A nanobody against a bacterial NIPSNAP domain

An arginine sits near the end of the target's last strand, offering a positive charge beside a sheet rich in hydrophobic side chains. The target is a bacterial NIPSNAP domain-containing protein, and the binder is a nanobody. All structures and outcomes here are computed, so even the plausible ones remain unmeasured predictions.

Target sequence: MMSNSSRIYEIRIYESPSMVAAKKKVHMFNEGGEIDIFKKTGLKPVFFGEAIAGLDMPNLLYMLAFNNISERDANWQIFIKSPEWAKLSKESFYADTVSSITDIILRPAAFSQI

Starting nanobody: QVQLQESGGGLVQPGGSLTLSCAASGYTGGIRIMGWFRQAPGKENEGVAAILIKSGFATYADSVKGRFTISRDNAKDTVYLRMNSLKPEDTAIYYCASVALEPGGPDFELYWGQGTQVTVSS

Modelled complex:
């Protein structure tokens, strides 16, 4: 049995309006440096993955870990206000690459830990 | 309450293959995401793969991409992890995980199985 903590997790699923937009959003995360900004601002990825051929059009799924909900809120504010994100989010190459975001905040069941 | 039962672990030689199964029960609705995490001795938990149950959309950690395949059988409420080209560094306890609504509440929880040992050794 894994040890318990008060960690929370956040899963985010992005959909894009076309395959071209999906590839641009994946590029934004990797080559554009978005994952590096996540790490710098305390958004700790547990994993990050892009689509491998499917019928629906989600293009990204990732999970973040936080010690508690207050840390999650604070670190997202640090990310949103960061100069690096301000620059990246305004690049026209990445405009209109996301059509939908599904955001799920989770707590572990009483006997598990990640 | 969601319950997860892993099976299929064991000892395998490097380069070998193994398929893990995770049967789920007690699911109460909402978005369904299932996946696998692993923990090697002395290391933090590592996400391996996840799948959206409705669509079959699958994602993988870079360390297993091209070698592992996650799939689901919706009739049996079961997900599988087919592991090919296994390496000693894949040795770990593999945990099935599922996102589900807590019974009677508005919050999602991440549920875990008891784990199944995979050992890759020459």
């Amino acid at each position: 049995m894994m040890s318990n903590s008060s960690r929370i997790y956040e899963i985010r699923i992005y959909e894009s309006p076309s395959m071209v937009a999906a590839k641009k959003k994946v590029h934004m995360f990797n080559e554009g440096g978005e994952i590096d900004i996540f790490k710098k601002t305390g958004l700790k990825p547990v994993f990050f993955g892009e689509a491998i051929a499917g019928l629906d059009m989600p293009n990204l799924l990732y999970m973040l870990a936080f010690n508690n909900i207050s840390e999650r809120d604070a670190n997202w504010q640090i990310f949103i206000k960061s100069p690096e994100w301000a620059k990246l989010s305004k690049e026209s190459f990445y405009a209109d690459t996301v059509s939908s975001i599904t955001d799920i905040i989770l707590r572990p069941a009483a006997f598990s830990q990640i | 309450q969601v319950q997860l039962q892993e099976s299929g672990g064991g000892l395998v030689q490097p380069g070998g293959s193994l398929t893990l199964s995770c049967a789920a029960s007690g699911y109460t609705g909402g978005i369904r995401i299932m996946g696998w995490f692993r923990q090697a001795p002395g290391k933090e938990n590592e996400g391996v793969a996840a799948i959206l149950i409705k669509s079959g959309f699958a994602t993988y950690a870079d360390s297993v991409k091209g070698r592992f395949t996650i799939s689901r059988d919706n009739a049996k409420d079961t997900v599988y992890l087919r592991m090919n080209s296994l390496k000693p560094e894949d040795t770990a306890i593999y945990y099935c995980a599922s996102v589900a609504l807590e019974p009677g509440g508005p919050d999602f929880e991440l549920y875990w199985g008891q784990g199944t040992q995979v050992t890759v050794s020459s």

Residues are numbered sequentially along each chain, without an antibody numbering scheme, and every substitution is in the binder. At the start, the binder's CDR3 loop lies along the target's I104 to A109, with its own E102, D107 and E109 forming salt bridges to that arginine, R107. CDR2 covers the target's F47 to A51 and L61, while CDR1 reaches the target's I11.

The first mutant makes L52→V and F57→L in CDR2, and predicted binding is essentially unchanged. The shorter valine only grazes the target's I13, which leucine rested against. L57 keeps the ring's contacts with the target's E50, A51 and L61 and trades P58 for N59, so an aromatic ring seems dispensable here. Neither substitution is kept.

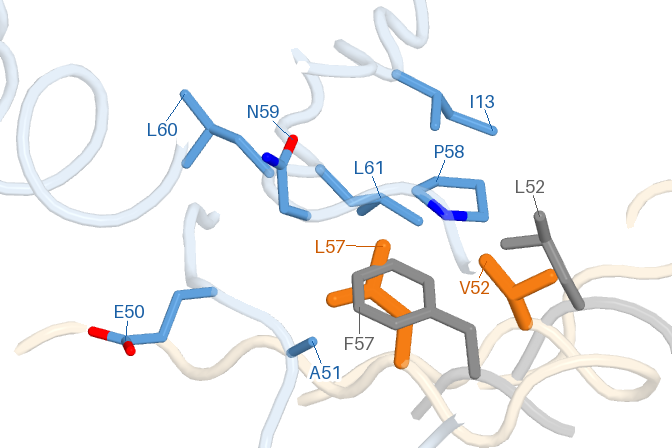
L52→V and F57→L near the target's I13, E50, A51 and L61, with old side chains gray, new ones orange and target residues blue. Only one of the repeated predictions is pictured each time, with dashes for its possible hydrogen bonds; a bond that most other predictions lack is treated as absent in the text.

With F57→Y in CDR2 and L110→Q in CDR3, predicted engagement with the target fades. The mutant cannot be placed reliably, so only the old contacts offer clues. The binder's L110 lay against the target's Y9 and L106, where a polar amide may be a poor replacement, though the tyrosine could also contribute.

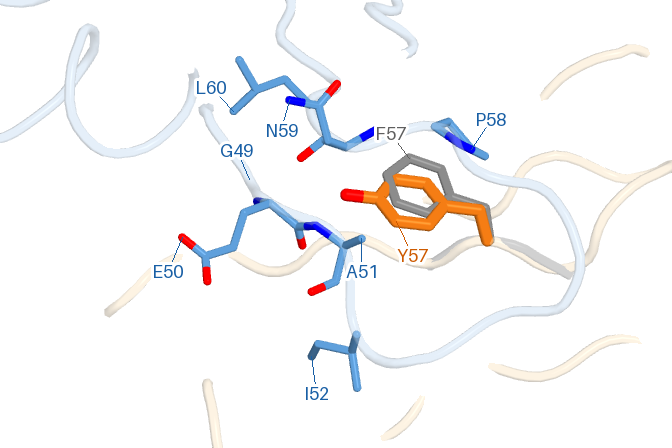
F57→Y laid onto the earlier pose, near the target's E50, A51 and P58.

The V99→Y and E109→W mutant, set against the best design so far, is a weaker binder in the model. No dependable pose emerges. In the binder's CDR3, V99 touched the target's L106 and E109 paired with its R107. Two large rings might crowd this strand, but their effects cannot be separated.

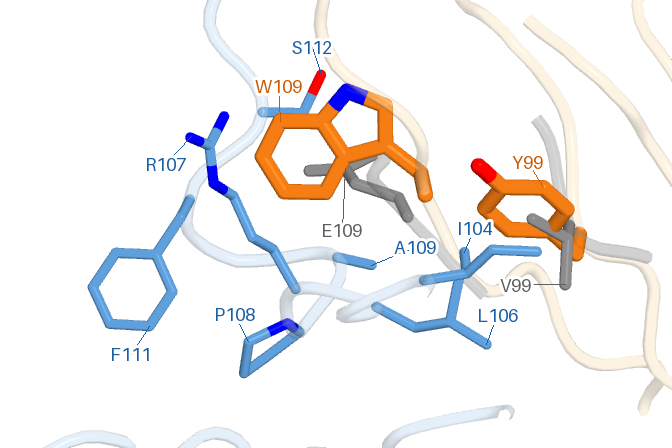
V99→Y and E109→W near the target's I104, L106 and R107.

Given P106→T and D107→E in CDR3, the mutant is expected to surpass the best design so far by a wide margin. The local contacts do not explain this: binder position 106 has no lasting contact either way, and the glutamate only brushes the target's R107, where aspartate made a salt bridge. Farther off, the binder's T59 gains contact with the target's E50, and its Y60 forms a backbone hydrogen bond to the same residue. Perhaps the altered loop lets the whole nanobody settle differently. Both substitutions carry forward.

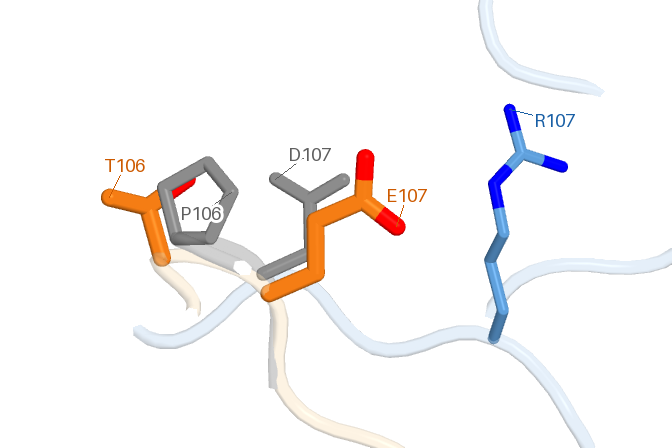
P106→T and D107→E beside the target's R107.

For this binder, F57→L with L110→D is predicted to hinder binding severely. The model finds no convincing placement. The binder's L110 had nestled among the target's Y9, M63 and L106 while its backbone bonded to R107 and A109. Since F57→L was tolerated in an earlier pairing, suspicion falls on the charge introduced into this greasy patch.

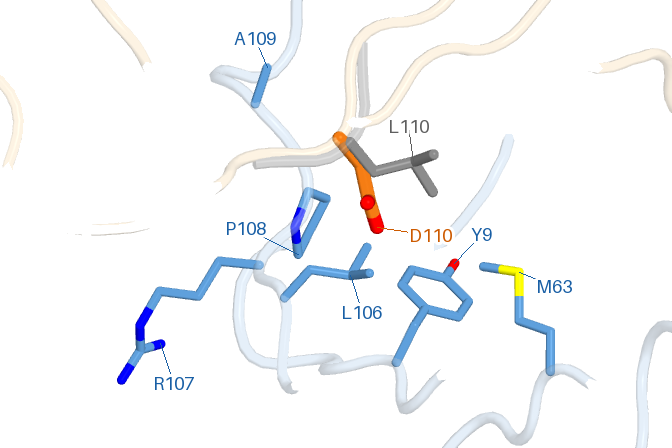
L110→D laid onto the earlier pose, among the target's Y9, M63 and L106.

My read on L52→M with L110→F is a probable large loss in predicted affinity. Both side chains stay hydrophobic, yet the complex has no trustworthy pose. Phenylalanine may be too bulky for the leucine's place by the target's Y9 and M63, or methionine may fit poorly against its I13.

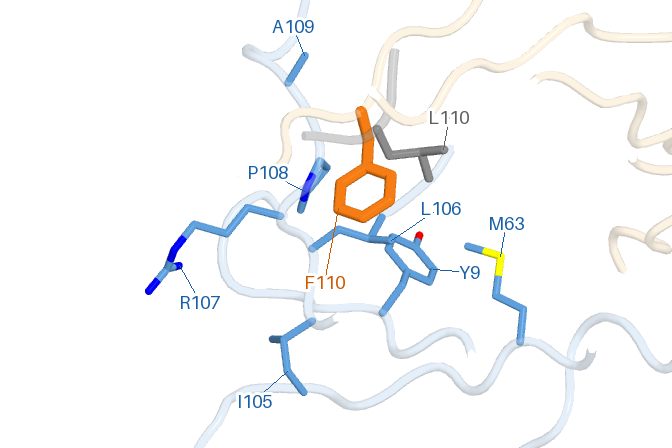
L110→F laid onto the earlier pose, near the target's Y9, M63 and L106.

After I33→G in CDR1 and F57→L, predicted binding is sharply reduced. The binding geometry is left uncertain. Glycine removes the side chain that met the target's I11 and makes the backbone more flexible, which seems a likelier cause than the previously tolerated leucine.

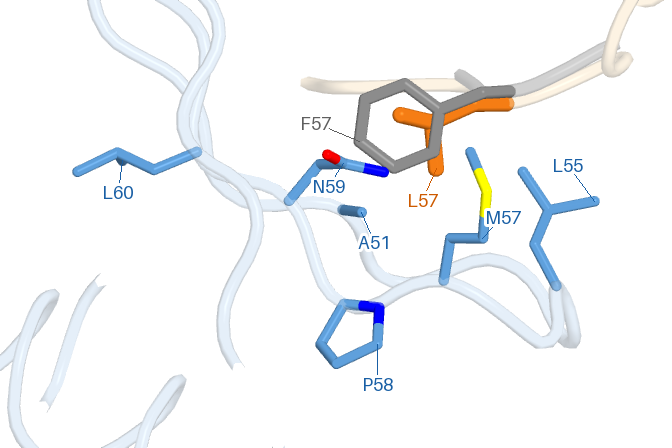
F57→L near the target's A51, M57, P58 and N59.

With F108→L and L110→D, modelled engagement falls steeply. There is no reliable structure to inspect. The binder's F108 covered the target's I104 and L106, and both replaced residues made backbone hydrogen bonds to its R107. Shrinking one side chain and charging the other plausibly loosens this strand pairing.

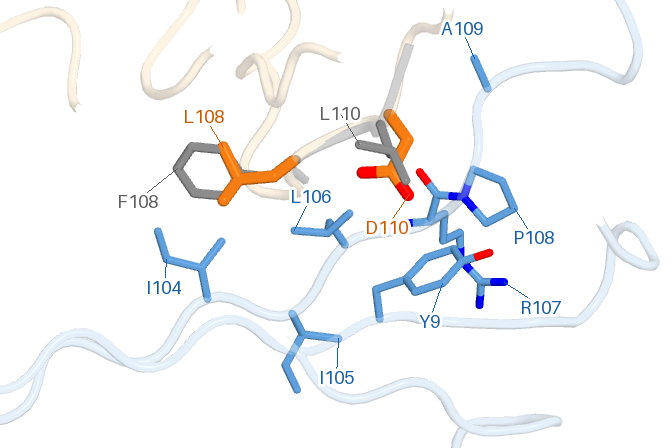
F108→L and L110→D laid onto the earlier pose, near the target's Y9, I104, L106 and R107.

The T59→S and V99→L mutant is computed to be a much weaker binder than the best design so far. Locally it looks attractive: in CDR2, S59 hydrogen-bonds to the target's backbone at F48, G49 and L61, and in CDR3, L99 reaches the target's I104 as well as L106. But the nanobody moves. Its framework loses the backbone bond from G47 to the target's V46, and Y60 switches its bond from the target's E50 to F48. The binder's K65 also loses its salt bridge to E50. The new contacts apparently cannot repay these losses.

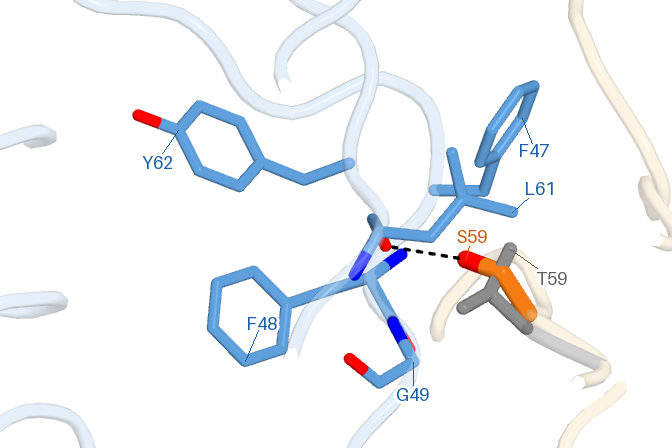
T59→S near the target's F47, F48, G49 and L61, with the old binder laid onto the new pose.

Given S55→A and F57→G in CDR2, the mutant is expected to fall short of the best design so far. A55 finds the target's A53, but glycine gives up the ring's hold on M57, P58 and N59. The binder repositions and loses its backbone bonds to the target's V46 and E50, suggesting that some bulk at position 57 helps seat it.

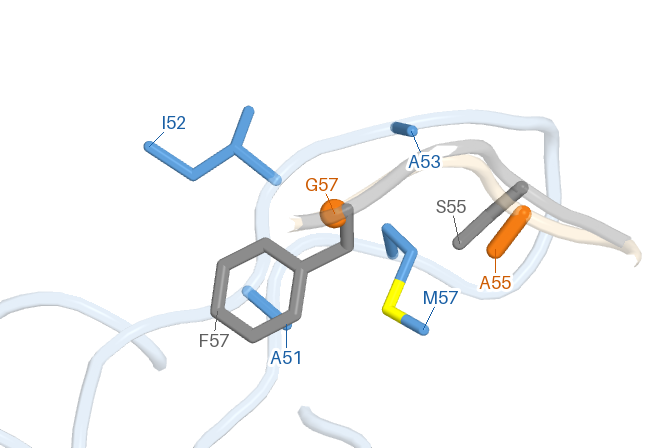
S55→A and F57→G near the target's A51, I52, A53 and M57, with the old binder laid onto the new pose.

In the model, L110→E with Y111→H hinders binding. The glutamate still touches the target's L106 and bonds to the R107 backbone, but leaves Y9 and M63, while the histidine loses the tyrosine's contact with the target's A109. The binder settles elsewhere, its framework meeting the target's R7 and giving up the bond to V46. Reduced hydrophobic contact is a reasonable explanation.

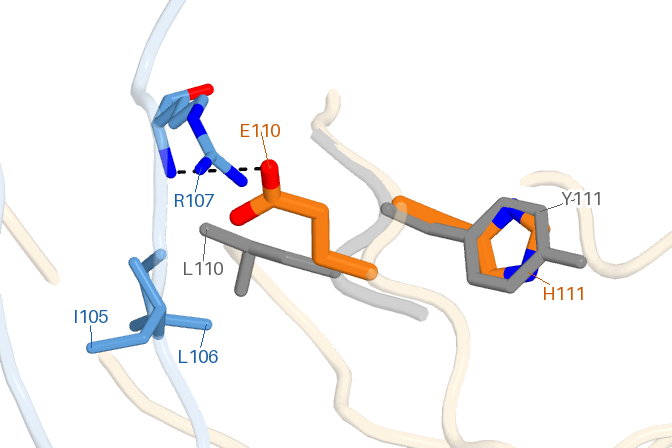
L110→E and Y111→H near the target's I105, L106 and R107, with the old binder laid onto the new pose.

For F108→L with L110→S, the prediction reads as a large loss in affinity. L108 retains only the target's I104, the small serine skims its L106 and R107, and the backbone bonds from both positions disappear. The framework again drifts toward the target's R7. These side chains seem to hold the CDR3 backbone where it can pair.

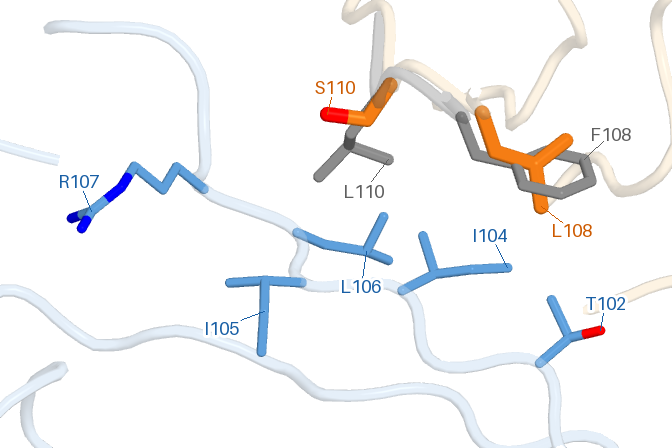
F108→L and L110→S near the target's I104, L106 and R107, with the old binder laid onto the new pose.

Computed binding after I33→S and E109→K is greatly reduced. No credible pose results. Serine withdraws a hydrophobic partner from the target's I11, and lysine puts a positive charge near its R107, which the glutamate had only lightly touched. Either could be costly.

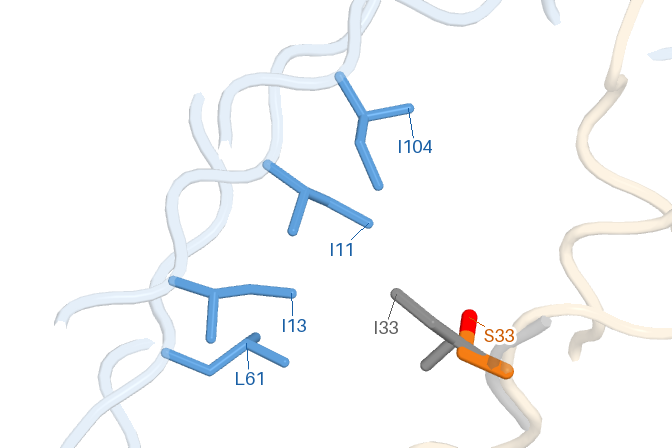
I33→S laid onto the earlier pose, near the target's I11, I13, L61 and I104.

The engagement of the L52→F and T59→D mutant is predicted to fade badly. Its placement is unresolved. A ring may crowd the target's I13 where leucine fitted, and aspartate brings a negative charge to the spot where threonine lay against the target's G49 and acidic E50.

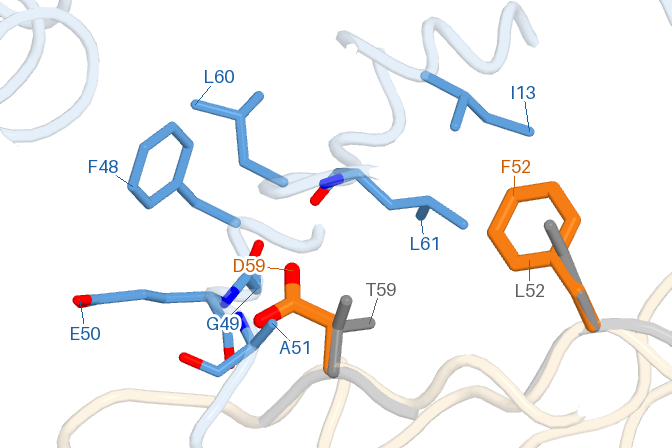
L52→F and T59→D laid onto the earlier pose, near the target's I13, G49 and E50.

The mutant with G29→D in CDR1 and E109→L in CDR3 is a stronger predicted binder than the best design so far. Binder position 29 makes no regular contact before or after. L109, however, rests against the target's R107 and A109, which glutamate merely grazed, and the binder's K65 gains packing against the target's E50. An arginine has a hydrocarbon stem that can suit leucine, although an indirect effect of D29 remains possible. Both substitutions carry forward.

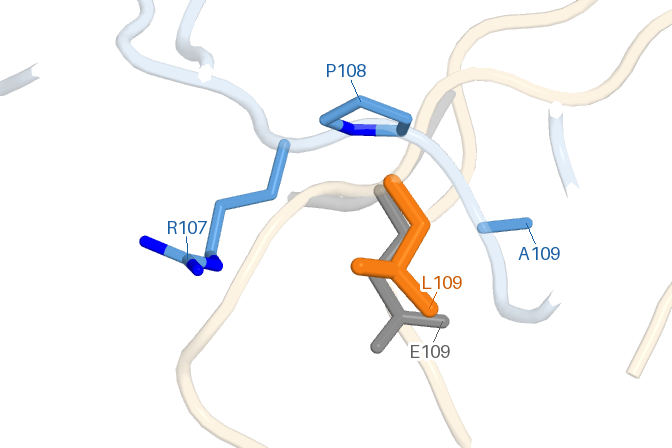
E109→L beside the target's R107, P108 and A109.

Given I33→A and F57→Y, the mutant is expected to fall far below the best design so far. The tyrosine gains a hydrogen bond to the target's A51 backbone, but alanine no longer reaches I11. The binder also loses contact with the target's I13 and L60 and its backbone bond to E50. As with glycine and serine, a small residue at position 33 may leave this face unsupported.

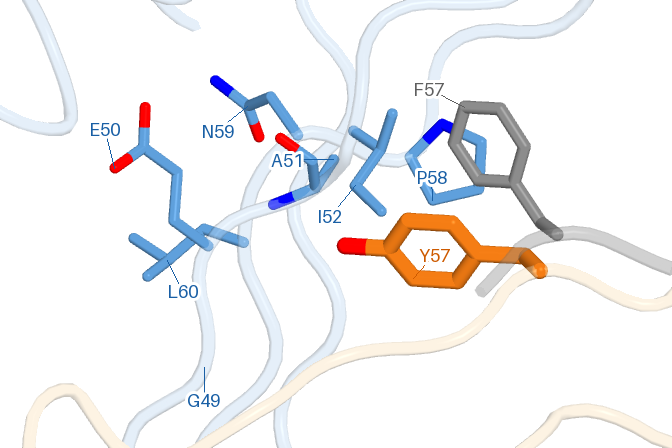
F57→Y near the target's E50, A51 and P58.

For this binder, F57→Q with F108→Y is binding-neutral in the model. Glutamine keeps contact with the target's P58 and exchanges N59 for M57. Tyrosine preserves the phenylalanine's contacts with the target's I104 and L106 and its backbone bond to R107, so the added hydroxyl appears to be accommodated. Neither substitution is kept.

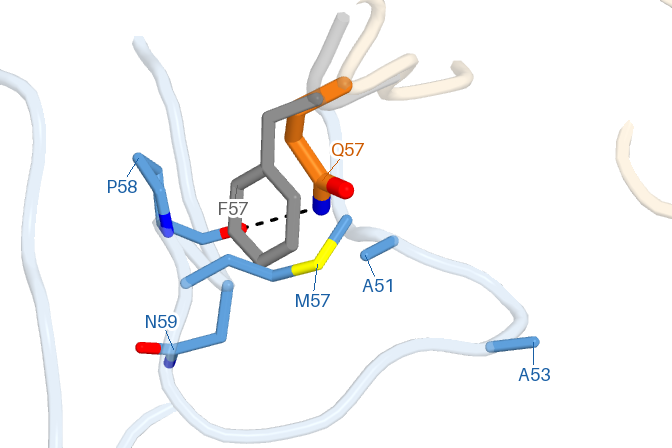
F57→Q near the target's M57, P58 and N59.

The best design overall carries G29→D, P106→T, D107→E and E109→L. It is predicted to bind far better than the start, with moderate confidence in the modelled interface, where the binder's E107 now forms a salt bridge to the target's R107.

Final nanobody: QVQLQESGGGLVQPGGSLTLSCAASGYTDGIRIMGWFRQAPGKENEGVAAILIKSGFATYADSVKGRFTISRDNAKDTVYLRMNSLKPEDTAIYYCASVALEPGGTEFLLYWGQGTQVTVSS

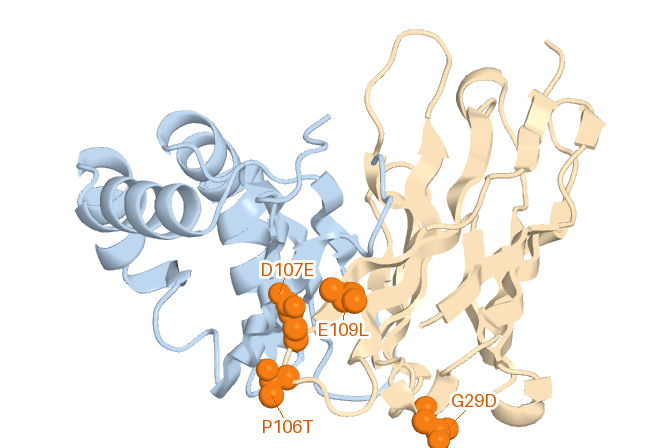
The final complex, with the target pale blue, the binder pale orange and the side chains that differ from the start as orange spheres.

The predictions favor a binder that pairs its backbone with the target at R107 and A109 on one side and at V46 and E50 on the other, with hydrophobic side chains between. In CDR3, they favor leucine at 110 against the target's Y9, M63 and L106, an aromatic ring at 108 over its I104 and L106, and valine at 99. Around the target's R107, the preferred combination is glutamate at binder position 107 and leucine at 109. Elsewhere they favor keeping the binder's I33 on the target's I11, its L52 on I13, and its T59 and K65 by E50, while position 57 can accept leucine or glutamine.

Because every substitution came with a partner, individual preferences remain inferences. Still, the predictions argue against small residues at 33, polar, charged or bulkier ones at 110, glycine at 57, like charges facing the target's R107 or E50, and any local gain that costs the backbone pairing.